The starting design is a helical minibinder of 71 residues, and the calculation finds no reliable way to seat it on its target, a methylated-DNA--[protein]-cysteine S-methyltransferase from Planctomycetota.

Target sequence: MLKSFDTALGHMAFLIDGGEVLALTFGYPTAMAARKALNERLDSSASPRSKTTSDPGEDAYLAEQLEERLSRFAEGEAVDFDDLPISIAGLTKFQRQVIAACRAIPWGETSTYGELADSVGHPGAARAVGSVMSNNRIPLVVPCHRVLASGGRLGGYSAPEGLAMKQRLLEAEQAALQELAQ

Starting binder sequence: MMTRRQFREAREHVRRTIENPGIQRILLREIDRAYRRGYSRARSERVIARYVEALLGDEESVERVREIFSQ

Computed backbone of the complex, before any changes:
Amino acid sequence: MLKSFDTALGHMAFLIDGGEVLALTFGYPTAMAARKALNERLDSSASPRSKTTSDPGEDAYLAEQLEERLSRFAEGEAVDFDDLPISIAGLTKFQRQVIAACRAIPWGETSTYGELADSVGHPGAARAVGSVMSNNRIPLVVPCHRVLASGGRLGGYSAPEGLAMKQRLLEAEQAALQELAQ
Amino acid sequence: MMTRRQFREAREHVRRTIENPGIQRILLREIDRAYRRGYSRARSERVIARYVEALLGDEESVERVREIFSQ
């Protein structure tokens, strides 16, 4: 199931298949651009597409949940994606561990490439973690914008606006976190 | 809903069996999150088992999580 829609963070597109989120793009000026970027990511990815069959109602429910949460997230709400199933097909054990560690970073918090590497038992693998993050097919659900370089530097980000989008996401989460604290 | 007993058993299992402190912290955080958010037993088992599989990669650990939530 491929969907595209407009949000406060620009046009988004996602692919759901076999009861799992396979890919997500966001920050595009048009639905066509978001869908084109999604297809290019899937066609050029080292990860294969899911071949698992699923109940059509399961995919429709997941799509409904994902779109609703993405729309709220784009409005600056504290939204959690940790219960949504994502595809890990074609990922190595190291890549799966890094993705899981990244998903565990709470909304409004950050980690570093080195801290993620340490947390999955691979101290010194910060560059390899950075590679996993740069190839993240499912941004926001896998919150790679919350992973920073050492010294508080942003590192990189693959959205159309690049680091400006990463900074925008981090600032929105920090502002909302401060409101919750009072 | 995950019961308080299941919650404590899941945490105790993770603390006792997971040697890597980073992986342990991630798993404890996810167990706490599922409990605080009132996930159903089935959802809690599914989410936590996925983290265990991704972080540890062994069937014995996944099966143990399933056993805790089946009680």
């Amino acid at each position: 199931m491929l969907k595209s829609f407009d949000t406060a963070l620009g046009h988004m597109a996602f692919l759901i298949d076999g009861g799992e989120v396979l890919a997500l793009t966001f920050g595009y000026p048009t639905a066509m651009a978001a869908r084109k970027a999604l297809n290019e990511r899937l066609d050029s990815s080292a990860s294969p597409r899911s071949k698992t069959t699923s109940d059509p109602g399961e995919d429709a429910y997941l799509a409904e949940q994902l779109e609703e949460r993405l729309s709220r997230f784009a409005e600056g709400e504290a939204v959690d994606f940790d219960d949504l199933p994502i595809s890990i097909a074609g990922l190595t054990k190291f890549q799966r561990q890094v993705i899981a560690a990244c998903r565990a970073i709470p909304w409004g918090e950050t980690s570093t490439y080195g801290e993620l590497a340490d947390s999955v038992g691979h101290p010194g693998a910060a560059r390899a973690v950075g590679s996993v993050m740069s190839n993240n097919r499912i941004p926001l659900v896998v919150p790679c914008h919350r992973v920073l370089a050492s010294g508080g530097r942003l590192g990189g980000y693959s959205a159309p606006e690049g680091l400006a989008m990463k900074q925008r996401l981090l600032e929105a989460e920090q502002a909302a976190l401060q409101e919750l604290a009072q | 809903m995950m019961t308080r007993r299941q919650f404590r058993e899941a945490r105790e299992h993770v603390r006792r069996t997971i040697e890597n402190p980073g992986i342990q912290r991630i798993l404890l955080r996810e167990i706490d999150r599922a409990y605080r958010r009132g996930y159903s037993r089935a959802r809690s088992e599914r989410v936590i088992a996925r983290y265990v599989e991704a972080l540890l990669g062994d069937e014995e650990s996944v099966e143990r999580v399933r056993e805790i939530f089946s009680q």

All structures and effects described here come from computation, and none has been measured by experiment. Each variant is made from the best design so far, called the template, and compared with it.

## Variant 1

What do R33K in the binder's helix 2 and L55S in helix 3 do together?

Prediction: The pair is disfavored by the calculation. Lysine keeps the positive charge, while serine replaces a hydrophobic side chain with a small polar one. Neither design has a dependable pose, so contacts cannot explain the difference.

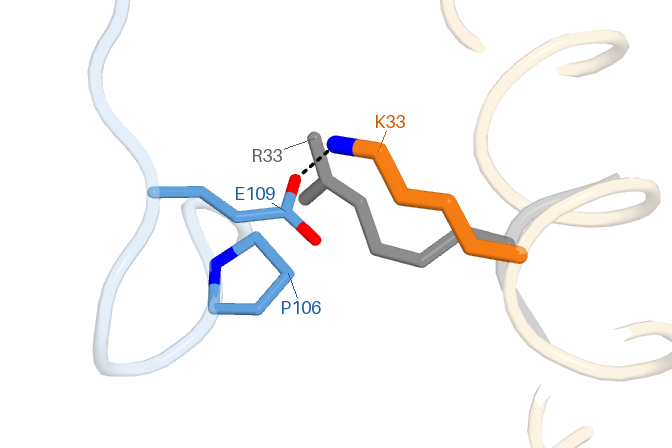
R33K near target Pro106 and Glu109, with the old binder laid onto the new pose, the old side chain gray, the new one orange and target residues blue. Here and below, any dashes link polar atoms that lie close in one sampled model; the text counts only contacts that most of the models share.

## Variant 2

How does the binder fare with R37N in helix 2 and L55T in helix 3?

Prediction: These substitutions are predicted to weaken binding, and the starting design remains the template. A charged residue and a hydrophobic one both become smaller and polar, but the binder's placement is still too uncertain to suggest a cause.

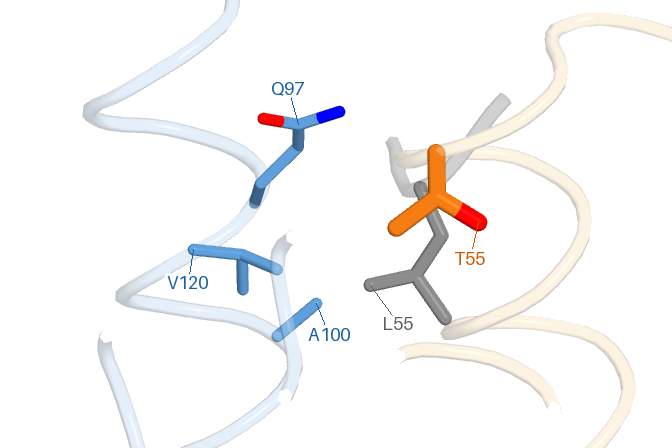
L55T with target Gln97, Ala100 and Val120.

## Variant 3

What follows from E30I alone, in helix 2?

Prediction: It is predicted to strengthen binding greatly. The binder now takes a well-defined pose, with Ile30 resting against target Ala104. Isoleucine suits that small nonpolar side chain, and removing glutamate may also relieve repulsion from target Asp82 nearby. This variant becomes the template.

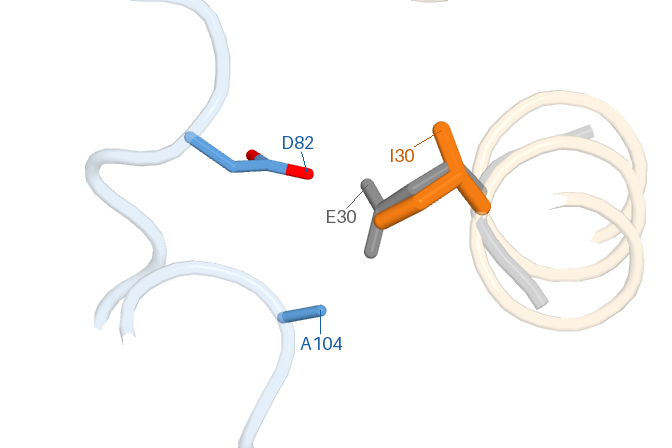
E30I with target Asp82 and Ala104.

## Variant 4

What happens when G57Y places an aromatic ring in a binder loop?

Prediction: The calculation disfavors it. Gly57 has no consistent contact with the target, whereas Tyr57 lies against target Lys93. The added contact does not explain the loss; perhaps the loop needs the backbone freedom of glycine.

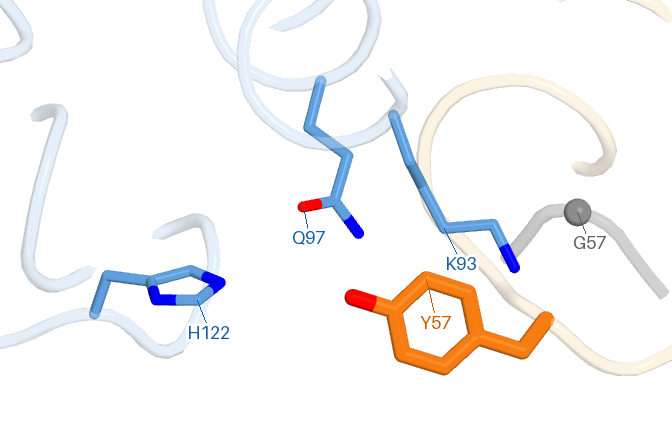
G57Y with target Lys93, Gln97 and His122.

## Variant 5

What is the effect of G22N and I26Y, both in helix 2?

Prediction: Binding is predicted to weaken sharply. In the template, Gly22 grazes target Ser119 and Ile26 sits against target Ala101, but the variant has no settled pose. Larger side chains may crowd this close approach between helices, though either substitution could be responsible.

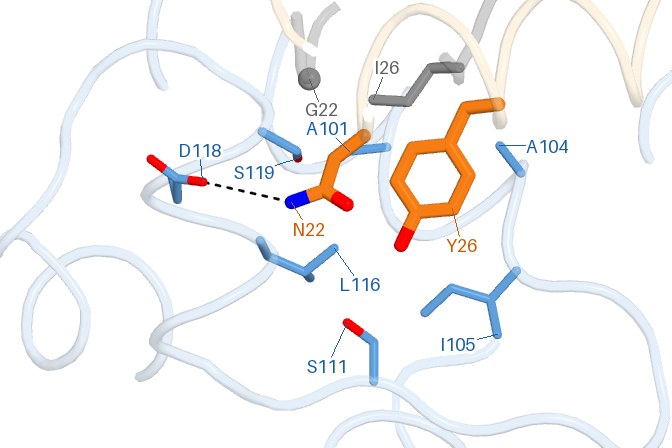
G22N and I26Y with target residues including Ala101, Ala104 and Ser119.

## Variant 6

Does the change of shape in L56I, in helix 3, matter?

Prediction: Computed binding stays about the same, so the template is kept. Leu56 hydrogen-bonds to target Lys93 through its backbone, while Ile56 only brushes that lysine. The bond apparently contributes little.

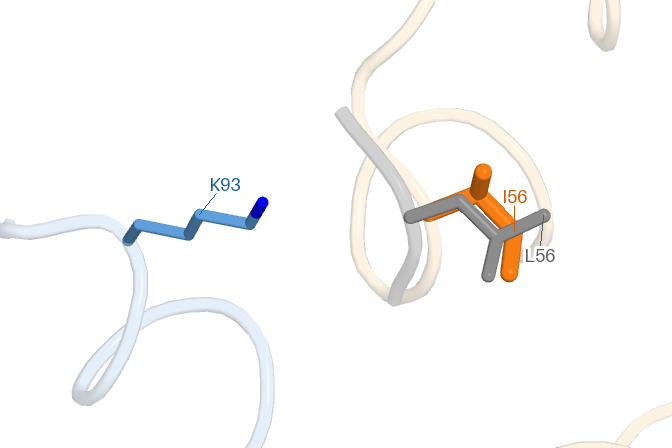
L56I with target Lys93.

## Variant 7

How does the binder respond to I26R in helix 2 and Y39R in the following loop?

Prediction: The combination is strongly disfavored by the calculation. It replaces both the isoleucine on target Ala101 and the tyrosine that hydrogen-bonds to target Asp82, and no reliable pose remains. Arginine plausibly fits poorly against a nonpolar alanine, but its effect at position 26 is not isolated.

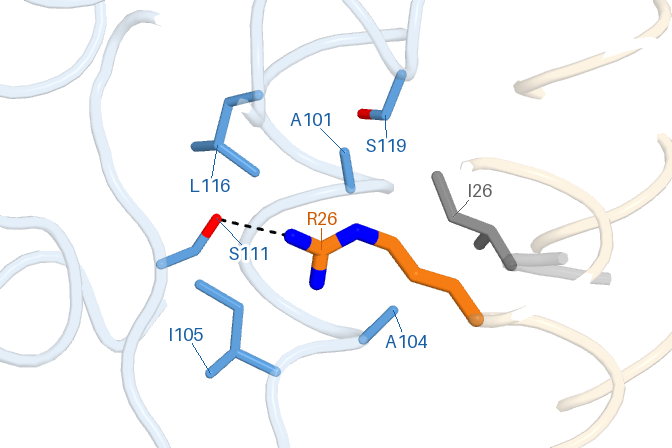
I26R with target residues including Ala101, Ile105 and Ser119.

## Variant 8

What does a negative charge do when L56E introduces it into helix 3?

Prediction: The calculation is largely indifferent, and Leu56 stays. Its backbone hydrogen bond to target Lys93 gives way to a glancing contact, with no salt bridge from Glu56. Elsewhere, binder Tyr39 gains a hydrogen bond to target Asp80. Together with L56I, this suggests a tolerant position.

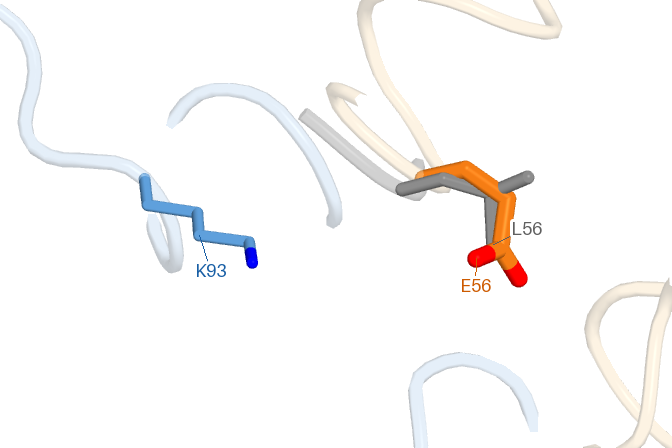
L56E with target Lys93.

## Variant 9

What comes of shortening a helix 3 side chain with R50N?

Prediction: Predicted binding is essentially unchanged, and the substitution is not carried forward. Arg50 hydrogen-bonds to the backbone of target Asp83 and leans on Pro85, whereas Asn50 only skims target Asp82 and Asp83.

Other binder residues may compensate. Arg46 takes over the bond to the Asp83 backbone, Ile26 meets target Ser119, and Tyr39 switches its hydrogen bond from target Asp82 to Asp80.

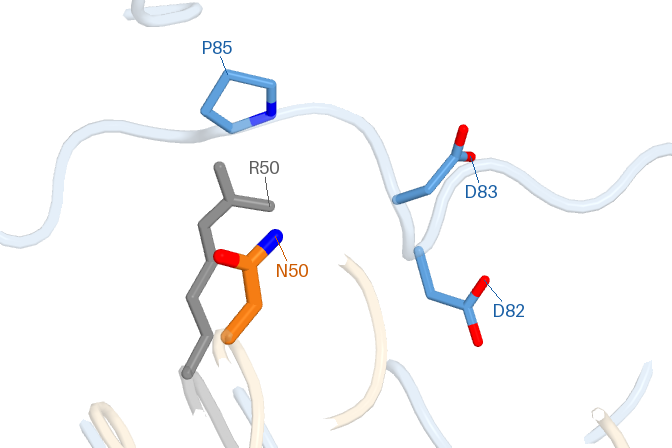
R50N with target Asp82, Asp83 and Pro85.

## Variant 10

How do I26S in helix 2 and A54N in helix 3 compare with the template?

Prediction: They are predicted to weaken binding greatly. In the template, Ile26 covers target Ala101, and Ala54 lightly touches target Lys93, Arg96, Gln97 and Ala100. The variant cannot be placed with confidence. Serine may give up nonpolar packing, asparagine may crowd the target helix, or both.

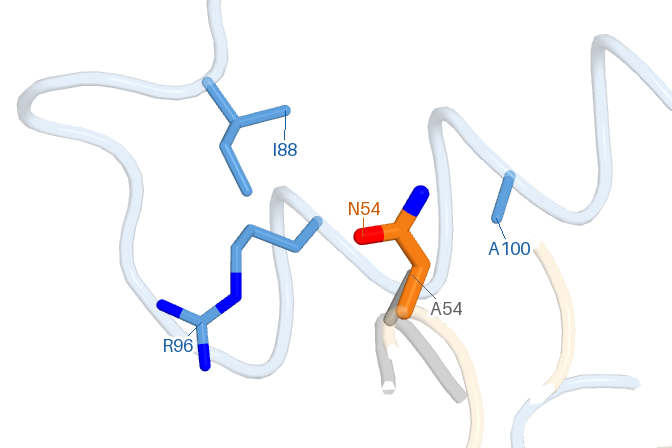
A54N with target Ile88, Arg96 and Ala100.

## Variant 11

What if G22L in helix 2 is combined with Y51I in helix 3?

Prediction: The calculation heavily disfavors this variant. The template's Tyr51 lies against target Asp82, Ala100 and Arg103, with Gly22 just reaching target Ser119, and the pose becomes uncertain once they are replaced. Isoleucine may fail to span the surface that the ring covers, and leucine may need more room than position 22 offers.

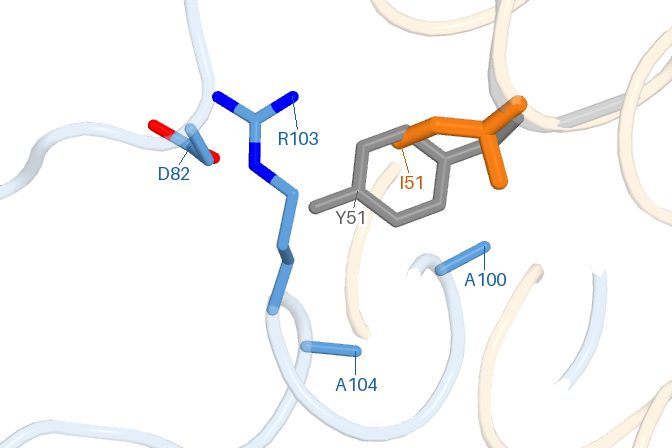
Y51I with target Asp82, Ala100, Arg103 and Ala104, the variant laid onto the template's pose.

## Variant 12

Where do G22Y and I26E, in helix 2, leave the design?

Prediction: Much weaker binding is predicted. The template's contacts with target Ser119 and Ala101 give way to an undefined pose. Bulk at position 22 and a charge against nonpolar surface at position 26 are both plausible costs, and this pair cannot separate them.

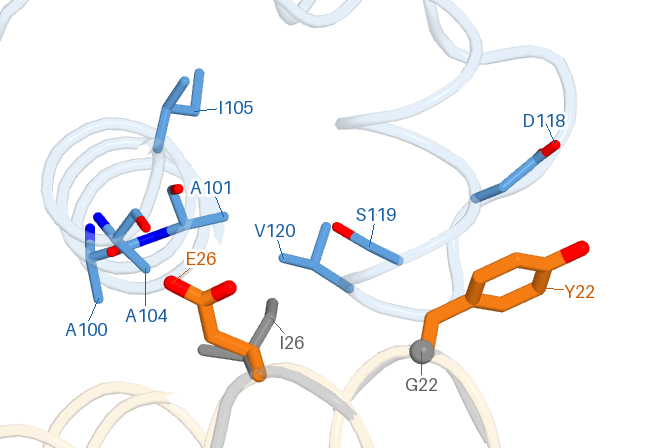
G22Y and I26E with target residues including Ala101, Asp118 and Ser119, the variant laid onto the template's pose.

## Variant 13

What results from the neighboring phenylalanines of Y51F and V52F in helix 3?

Prediction: The pair is favored by the calculation and joins the template. Phe51 keeps the ring's contacts with target Asp82, Ala100 and Arg103 and adds Ala104. Binder Tyr39 gains a hydrogen bond to target Asp80, and binder Val47 settles against Asp82.

Position 52 has no steady target partner before or after. Losing the hydroxyl may suit the alanine patch, but Phe52 could also help by adjusting the binder's own packing.

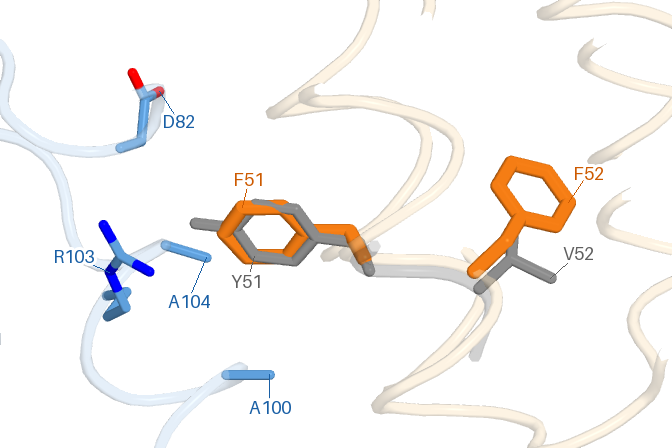
Y51F and V52F with target Asp82, Ala100, Arg103 and Ala104.

## Variant 14

How does helix 3 perform with the smaller residues of F51L and A54G?

Prediction: This is predicted to weaken binding severely. Phe51 spans target Asp82, Ala100, Arg103 and Ala104, and Ala54 grazes target Arg96, Gln97 and Ala100; the variant has no dependable placement. Leucine offers less surface than the ring, and glycine tends to destabilize helices, so both may contribute.

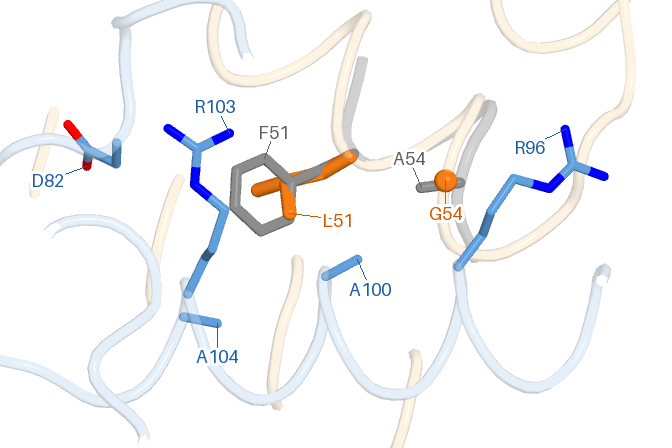
F51L and A54G with target Asp82, Arg96, Ala100, Arg103 and Ala104.

## Variant 15

What changes with R46A and V47T, side by side in helix 3?

Prediction: Binding is predicted to strengthen, and both substitutions enter the template. Ala46 gives up the arginine's faint contact with target Asp83. Val47 lies against target Asp82 and Asp83, while Thr47 keeps only Asp83. Binder Arg33 now presses on Asp82 and binder Tyr39 on Asp83, although Tyr39 loses its bond to target Asp80 and Phe51 its packing against target Ala104.

Threonine may suit this acidic loop better than valine, but the contact changes are mixed, and neither substitution can be credited alone.

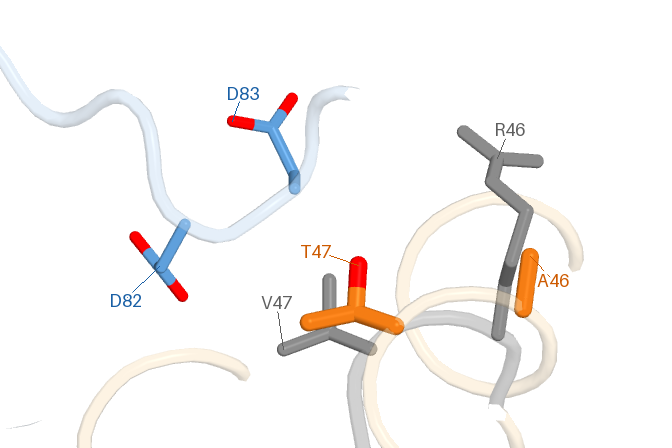
R46A and V47T with target Asp82 and Asp83.

## Variant 16

What does removing a hydroxyl from helix 4 with S70A do?

Prediction: It leaves computed binding about level, and the template keeps Ser70. Neither serine nor alanine makes a lasting contact with the target, which probably accounts for the result.

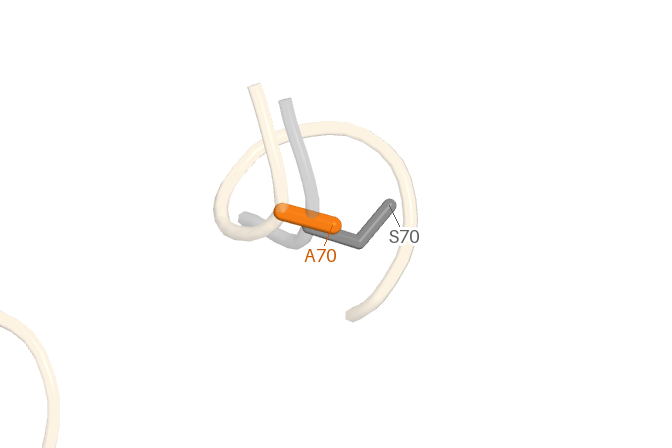
S70A, with no target residue close enough to be drawn.

## The resulting design

The best design overall is variant 15, which carries E30I, R46A, V47T, Y51F and V52F. It is predicted to bind far more strongly than the starting design, and its interface is modelled with confidence.

Final binder sequence: MMTRRQFREAREHVRRTIENPGIQRILLRIIDRAYRRGYSRARSEATIARFFEALLGDEESVERVREIFSQ

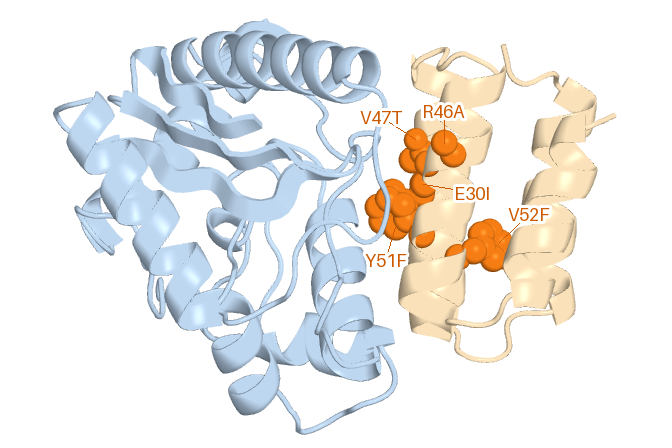
The whole final complex, with the target pale blue, the binder pale orange and the side chains that differ from the start as orange spheres.

## What does this target want from a binder?

The predictions favor nonpolar side chains over the target's helical patch of Ala100, Ala101 and Ala104. Binder Ile30 on Ala104 has the clearest support, since E30I alone brings a large predicted gain. Binder Ile26 covers Ala101, an aromatic ring at position 51 reaches Ala100 and target Arg103, and Leu55 rests on Ala100 and target Gln97. The backbones of binder Ile23 and Leu55 add hydrogen bonds to target Ser119 and Gln97, respectively.

Beside this patch, the target's acidic loop is met by positive and polar binder residues in the favored design. Arg33, Arg37 and Arg43 form salt bridges with target Asp82, Asp80 and Asp83, respectively, though Arg43 also lies near the like charge of target Arg69. Binder Tyr39 hydrogen-bonds to Asp82, and Thr47 sits against Asp83. These roles come from the modelled structure and are not tested singly. Binder positions 50, 56 and 70 tolerate the substitutions tried.

The calculation disfavors tyrosine at binder position 57. On the less certain evidence of paired substitutions, it also favors keeping Gly22 and Ala54, retaining the ring at position 51, and avoiding small polar residues at position 55 and polar or charged ones at position 26.